# Antibody substitutions against the TOM1-like protein 2 GAT domain

The helices of the human TOM1-like protein 2 GAT domain posed a mixed chemical problem: a binder had to cover valines, leucines and methionines while accommodating the acidic side chains and arginines around them.

Target sequence: EQIARLRSELDVVRGNTKVMSEMLTEMVPGQEDSSDLELLQELNRTCRAMQQRIVELISRVSNEEVTEELLHVNDDLNNVFLRYERFER

Starting antibody Fv: VH: QVQLVQSGAEVKKPGSSVKVSCKASGGDFIYDPHNWVRQAPGQGLEWMGGIVLVFGITNYAQKFQGRVTITADKSTSTAYMELSSLRSEDTAVYYCARSNGPDSGGDYYLEVWGQGTTVTVSS VL: QSVLTQPPSASGTPGQRVTISCSGSSSIMRYFGVNWYQQLPGTAPKLLIYDNNKRPSGVPDRFSGSKSGTSASLAISGLQSEDEADYYCAASLQGAVRWVFGGGIKLTVL

Structure prediction before any mutation:
């Protein structure tokens, strides 16, 4: 029950991370539509909030498989944040 | 069965603030996103913002950024929307609406709506 | 600012099929699921279609939805007088608290 809710949370995080990653791949800095830029900025704020929840869960969960899933999600989040920061430059 | 009950109608003067409450029963208050949508007389639906407690996310439509504050009280299962610096064009019916939360498998829609709260802004 | 665009009105006669359109940016239409809401006079909106083409329990199958390119459509077959209402498209990204609504379309049944 609690594991199922946790995995649902992870699926939501993965979905948002994927959209952010796809947008960063497709957008060209300096040529972006203003509505696309607003969405990307919103995804960045959303994913950073989600990361705080992921870090919190890593510190509380004792299940080894779930911890490994959380760490992979966190790595993916860090990757898109680095790409976002490069995009903003 | 999820139900949303909103606070009653309000009459406000320009420049003041209004805070509308939305008490949820049923469902999972922490996981279900809580949204606010308004409708001026004869006009369409306009999303104002929403909150998802499990992720600690609050997001506002750009039009309302700086004037709207959305909060929630877990102990009473009540969400709130406060709109400041009221103007006559803020006269509207304000709805709270609850979407299915993160544990629903990925589909996202506003399933349950409150009855609406009429806010009238007049001098 | 991202918006969904709908024509302001449409009409049809009982028994006919009517299609109501909604268009948006390539980003919104590519990444977001599109929902359709019916609003009868004096009532809160009611969900008709979610995730582009899915119908919740209790909604008749004469209501259908689709999405292609930058456009989404709600089709109403076997039009009835009680279908006279305002119809809104809306879009959201899973898990994020962000919604975009179309301006709505008033459907008149003649």
């Amino acid at each position: 029950e609690q594991i199922a809710r946790l995995r649902s949370e992870l699926d939501v995080v993965r979905g948002n991370t994927k959209v952010m990653s796809e947008m960063l791949t497709e957008m060209v800095p300096g040529q972006e539509d203003s509505s696309d830029l607003e969405l990307l900025q919103e995804l960045n704020r959303t994913c950073r909030a989600m990361q705080q929840r992921i870090v919190e869960l890593i510190s509380r969960v004792s299940n080894e498989e779930v911890t490994e899933e959380l760490l992979h999600v966190n790595d993916d989040l860090n990757n898109v944040f680095l790409r976002y920061e490069r995009f903003e430059r | 069965q999820v139900q949303l009950v909103q606070s009653g109608a309000e009459v406000k003067k320009p420049g003041s603030s209004v805070k509308v409450s939305c008490k949820a029963s049923g469902g999972d208050f922490i996981y279900d996103p809580h949204n606010w949508v308004r409708q001026a007389p004869g006009q369409g639906l306009e999303w104002m913002g929403g909150i998802v407690l499990v992720f600690g996310i609050t997001n506002y439509a750009q039009k309302f950024q700086g004037r709207v504050t959305i909060t929630a009280d877990k102990s009473t299962s009540t969400a709130y929307m406060e709109l400041s610096s009221l103007r006559s064009e803020d006269t509207a019916v304000y709805y709270c609406a609850r979407s299915n939360g993160p544990d629903s498998g990925g589909d996202y829609y506003l399933e349950v709506w409150g009855q609406g709260t009429t806010v009238t802004v007049s001098s | 600012q991202s918006v969904l665009t709908q024509p302001p009105s449409a009409s049809g006669t009982p028994g006919q099929r009517v299609t109501i359109s909604c268009s948006g940016s390539s980003s919104i239409m590519r990444y977001f699921g599109v929902n359709w809401y019916q609003q009868l006079p004096g009532t809160a909106p009611k969900l008709l279609i979610y995730d582009n083409n899915k119908r919740p329990s209790g909604v008749p199958d004469r209501f259908s939805g689709s999405k292609s390119g930058t456009s989404a459509s709600l089709a109403i077959s076997g039009l009835q007088s009680e279908d006279e209402a305002d119809y809104y498209c809306a879009a959201s990204l899973q898990g994020a608290v962000r919604w975009v609504f179309g301006g709505g379309i008033k459907l008149t049944v003649l």

All structures and binding effects here came from evaluating computed models, and none was measured. Numbering is sequential along each chain. Binder residues carry a VH or VL label, and unlabelled residues belong to the target. Each step modified the incumbent, the best design up to that point.

## Step 1: VL Q to Y at position 94, G to Y at 95

VL Q94 lay against V12 and made a backbone hydrogen bond to N16, while VL G95 only grazed the target. The substitutions were expected to make little difference, and the incumbent stayed. Both tyrosines reached V12, but VL R98 lost its salt bridge to E42, possibly offsetting the added packing.

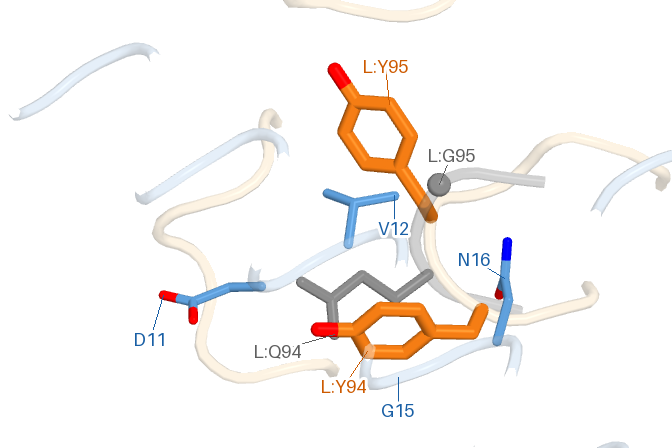
Tyrosines at VL 94 and 95 near V12, G15 and N16, with old side chains gray, new ones orange and target residues blue. Dashes in these pictures mark polar contacts in a single prediction; the text follows the consensus of the predictions, so the two can differ.

## Step 2: VH G to N at position 106, Y to T at 108; VL Y to L at 31, W to E at 99

Only VL Y31 had steady contacts, with V19, E22 and M23. This set was expected to hurt, though with some doubt, and was dropped. Leucine kept E22 and M23 but lost V19, so it may have covered the patch less well than the ring.

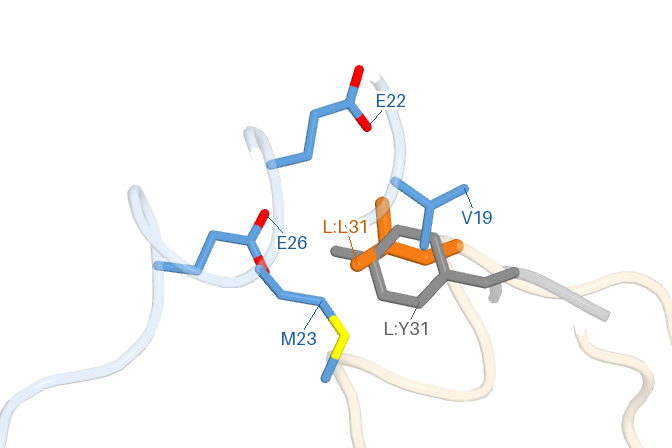
Y to L at VL 31, beside V19, E22 and M23.

## Step 3: VH I to V at position 57, G to F at 101

VH I57 rested on T46, A49 and M50, whereas VH G101 had no stable partner. Expected to help greatly, the pair became part of the incumbent. Valine made only faint contact, but phenylalanine settled against S8, E9 and V12. Covering this helix probably drove the gain, although neither substitution was tested alone.

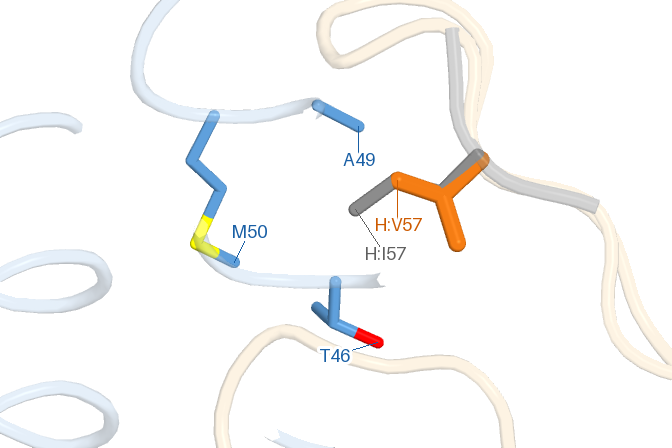
I to V at VH 57, beside T46, A49 and M50.

## Step 4: VH V to I at position 57, F to G at 101, Y to F at 109; VL G to Q at 95

VH F101 covered S8, E9 and V12, and the other three touched little or nothing. The combination was expected to hurt and was discarded. In a shifted pose, VH I57 reached A49 and M50, and VL Q95 met G15, N16 and V19. VH G101 offered only a backbone hydrogen bond to S8, plausibly too little to replace the ring.

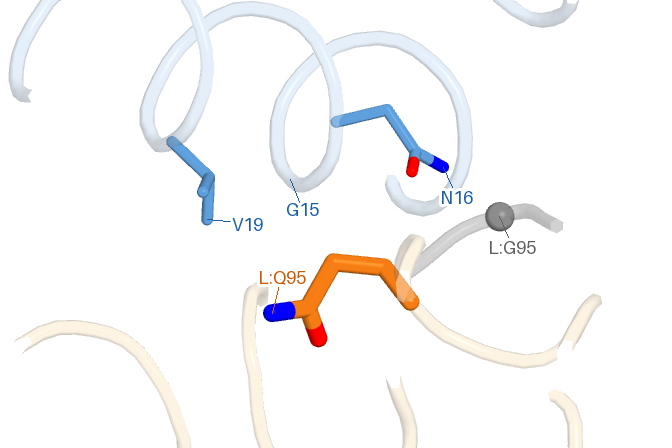
G to Q at VL 95 near G15, N16 and V19, with the old binder overlaid on the new pose.

## Step 5: VH D to Y at position 28, F to L at 55; VL F to Y at 32, L to F at 93

VH D28 formed a salt bridge with R5, and VH F55 spanned E9, V12, V13, M50 and R53. Both VL residues touched L39, with VL L93 also reaching L43. The incumbent remained, as these changes were expected to hurt badly. The pose moved, the salt bridge disappeared, and VH L55 lost V12, V13 and M50. Leucine may have been too small to span that hydrophobic patch, but the other substitutions could share the blame.

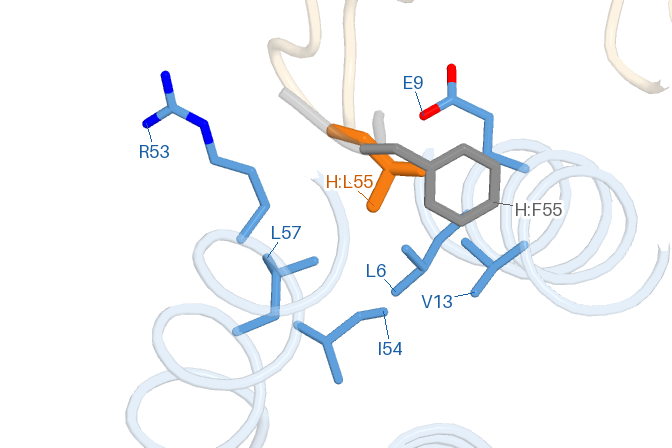
F to L at VH 55 near E9, V13 and R53, with the old binder overlaid on the new pose.

## Step 6: VH Y to E at position 31; VL R to L at 98

VH Y31 lay along R5 and E9, hydrogen bonding to the latter, and VL R98 made a salt bridge with E42. Replacing both was expected to hurt, so neither change was kept. Glutamate only brushed R5 and leucine found no steady partner, suggesting that the lost interactions went uncompensated in this background.

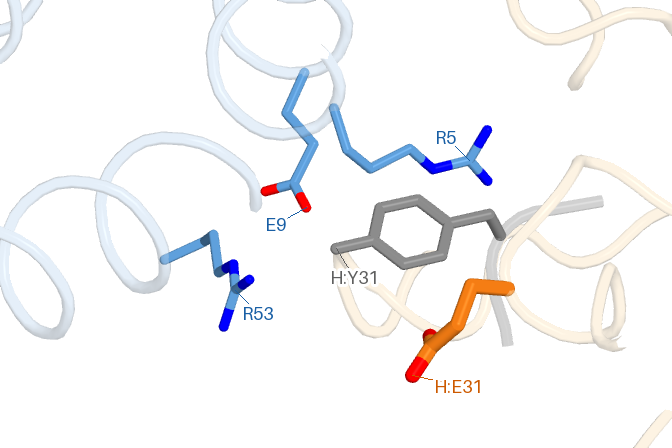
Y to E at VH 31, beside R5, E9 and R53.

## Step 7: VH V to I at position 57; VL Q to E at 94

VH V57 skimmed T46 and A49, and VL Q94 had a backbone hydrogen bond to N16. These substitutions were expected to help and were carried forward. Isoleucine regained A49 and M50, glutamate sat loosely near N16 and L43, and VL F32 gained V19. Better hydrophobic coverage may have contributed, but the two effects could not be separated.

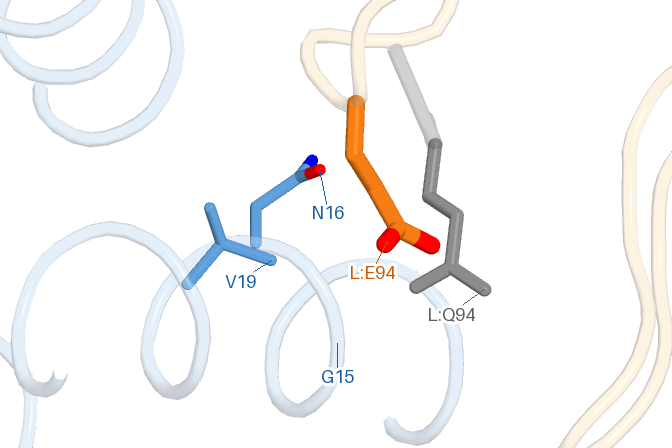
Q to E at VL 94, beside G15, N16 and V19.

## Step 8: VH Y to K at position 31, P to M at 102

VH Y31 still engaged R5 and E9, while VH P102 touched V12. Predicted binding was essentially unchanged, leaving the incumbent in place. Lysine formed a salt bridge with E9 but sat near the like-charged R53. Methionine reached R5 and S8 as VH F101 lost S8 and E9, so gains and losses may have cancelled.

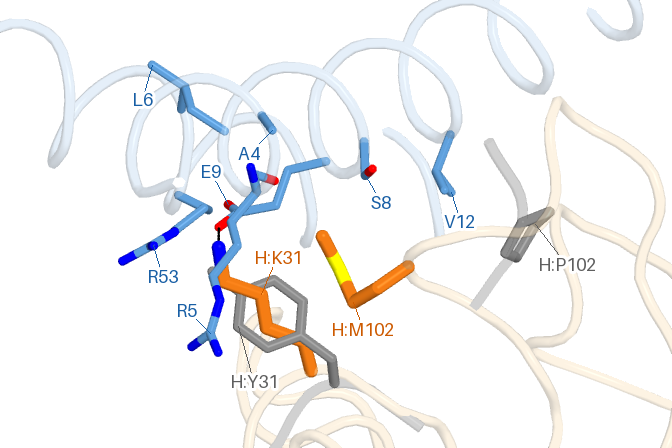
Y to K at VH 31 and P to M at VH 102, near R5, S8, E9 and R53.

## Step 9: VH F to G at position 101; VL G to R at 95

VH F101 lay across S8, E9 and V12, and VL G95 scarcely reached N16. The pair was set aside because it was expected to hurt. Arginine contacted V12 and G15, but glycine held nothing steadily, again pointing to the missing ring.

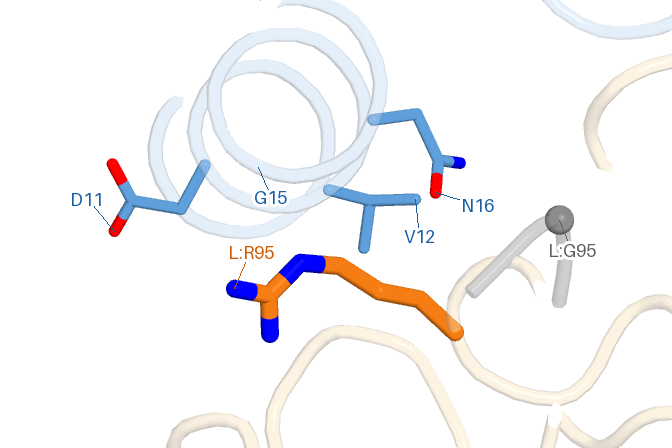
G to R at VL 95 near V12, G15 and N16, with the old binder overlaid on the new pose.

## Step 10: VH Y to E at position 31, I to V at 57; VL R to L at 98, W to R at 99

VH Y31 contacted R5 and E9, VH I57 met A49 and M50, and VL R98 paired with E42. VL W99 had no lasting target contact. Together the substitutions were expected to help, giving a new incumbent.

VH V57 now rested on T46 and VL L98 on E42. VH E31 only grazed R5, and VL R99 found no steady partner. Elsewhere, VH D32 took over the R5 salt bridge from VH D28, VH V54 met R53, and VH N59 hydrogen bonded to E42. Two of these substitutions had been expected to hurt in step 6, so context apparently mattered, though the contacts did not clearly explain the reversal.

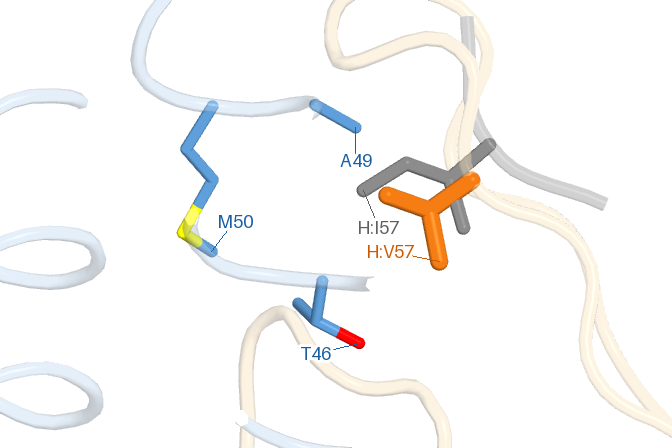
I to V at VH 57, with T46, A49 and M50.

## Step 11: VH E to Y at position 31, F to G at 101, Y to F at 109; VL E to D at 94

VH F101 covered R5, S8, E9 and V12, and VL E94 made a backbone hydrogen bond to N16. The others touched little or nothing. This set was expected to hurt severely and was rejected. Tyrosine regained R5 and E9, but glycine lost the ring's contacts and aspartate lost the hydrogen bond. As in steps 4 and 9, removing phenylalanine was the likeliest cause.

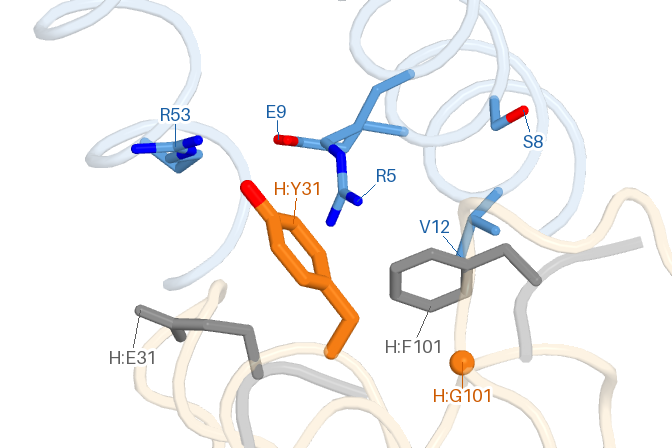
F to G at VH 101 and E to Y at VH 31, near R5, S8, E9 and V12.

## Step 12: VH D to G at position 103; VL R to S at 30

VH D103 brushed S8, and VL R30 formed a salt bridge with E26. The changes were expected neither to help nor to hurt, and the incumbent stood. Glycine gained a backbone hydrogen bond to S8, while serine lost E26, suggesting that this salt bridge was replaceable.

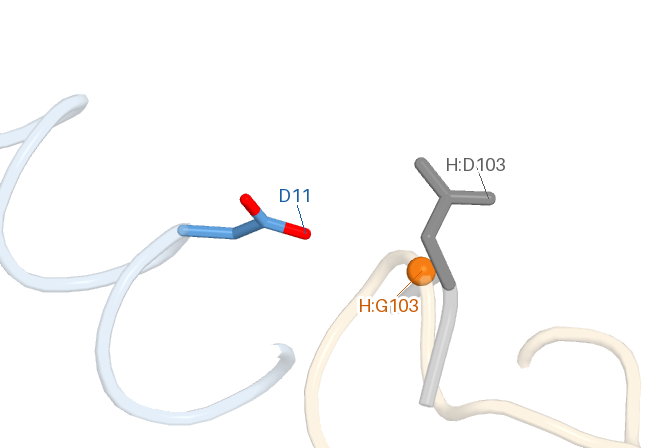
D to G at VH 103, beside D11.

## Step 13: VH E to Q at position 31, V to R at 54, F to V at 55, G to Y at 105

VH V54 touched R53, and VH F55 spanned E9, V12, V13, M50 and R53. The other two had little or no contact. The substitutions were expected to hurt greatly and were not retained. No reliable pose emerged, so new contacts could not be assigned. Losing the ring and placing arginine near R53 were both plausible causes.

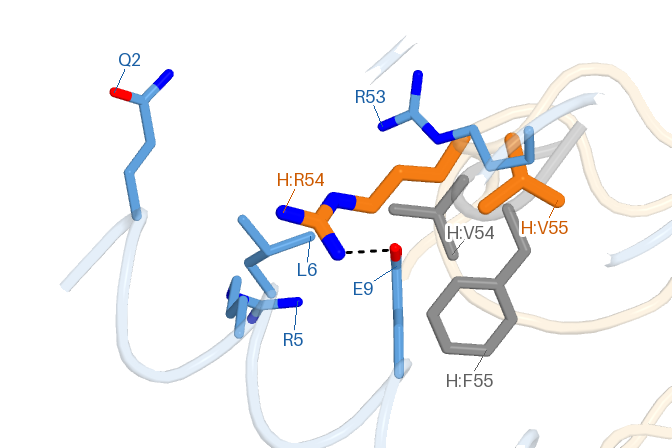
F to V at VH 55 and V to R at VH 54 near E9 and R53, with the old binder overlaid on the new pose.

## Step 14: VH D to S at position 103; VL E to Y at 94

VH D103 lightly touched S8, and VL E94 had its backbone hydrogen bond to N16. No appreciable effect was expected, so the incumbent was kept. Serine grazed D11, and tyrosine preserved the N16 bond, consistent with a backbone interaction that tolerated different side chains.

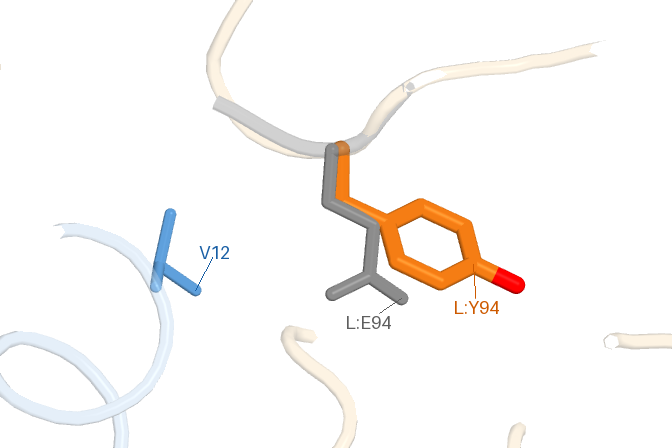
E to Y at VL 94, beside V12.

## The resulting design and the target's preferences

The best design came from step 10 and was predicted to bind far better than the start, with a confidently modelled interface. It carried VH E31, V57 and F101, and VL E94, L98 and R99.

Final sequence: VH: QVQLVQSGAEVKKPGSSVKVSCKASGGDFIEDPHNWVRQAPGQGLEWMGGIVLVFGVTNYAQKFQGRVTITADKSTSTAYMELSSLRSEDTAVYYCARSNFPDSGGDYYLEVWGQGTTVTVSS VL: QSVLTQPPSASGTPGQRVTISCSGSSSIMRYFGVNWYQQLPGTAPKLLIYDNNKRPSGVPDRFSGSKSGTSASLAISGLQSEDEADYYCAASLEGAVLRVFGGGIKLTVL

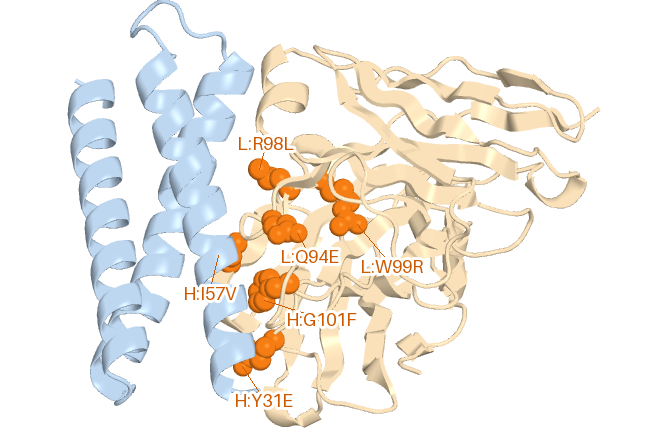
The final complex, with the target pale blue, the binder pale orange and side chains differing from the start as orange spheres.

The predictions favored phenylalanines at VH 55, spanning V12, V13 and M50 along with E9 and R53, and at VH 101, covering R5, S8, E9 and V12. Hydrophobic coverage continued through VL Y31 on V19 and M23, VL F32 on L39, and VL L93 on L43. Polar partners completed the interface: VH D32 for R5, VH N59 for E42, VL S27 for D36, and a backbone hydrogen bond between VL 94 and N16.

Either valine or isoleucine could serve at VH 57, and preferences at VH 31 and VL 98 depended on context. Salt bridges alone were a poor guide, and no design with a larger residue at VL 95 improved predicted binding. Above all, the predictions favored keeping the rings at VH 55 and 101: every combination that shrank either was expected to hurt.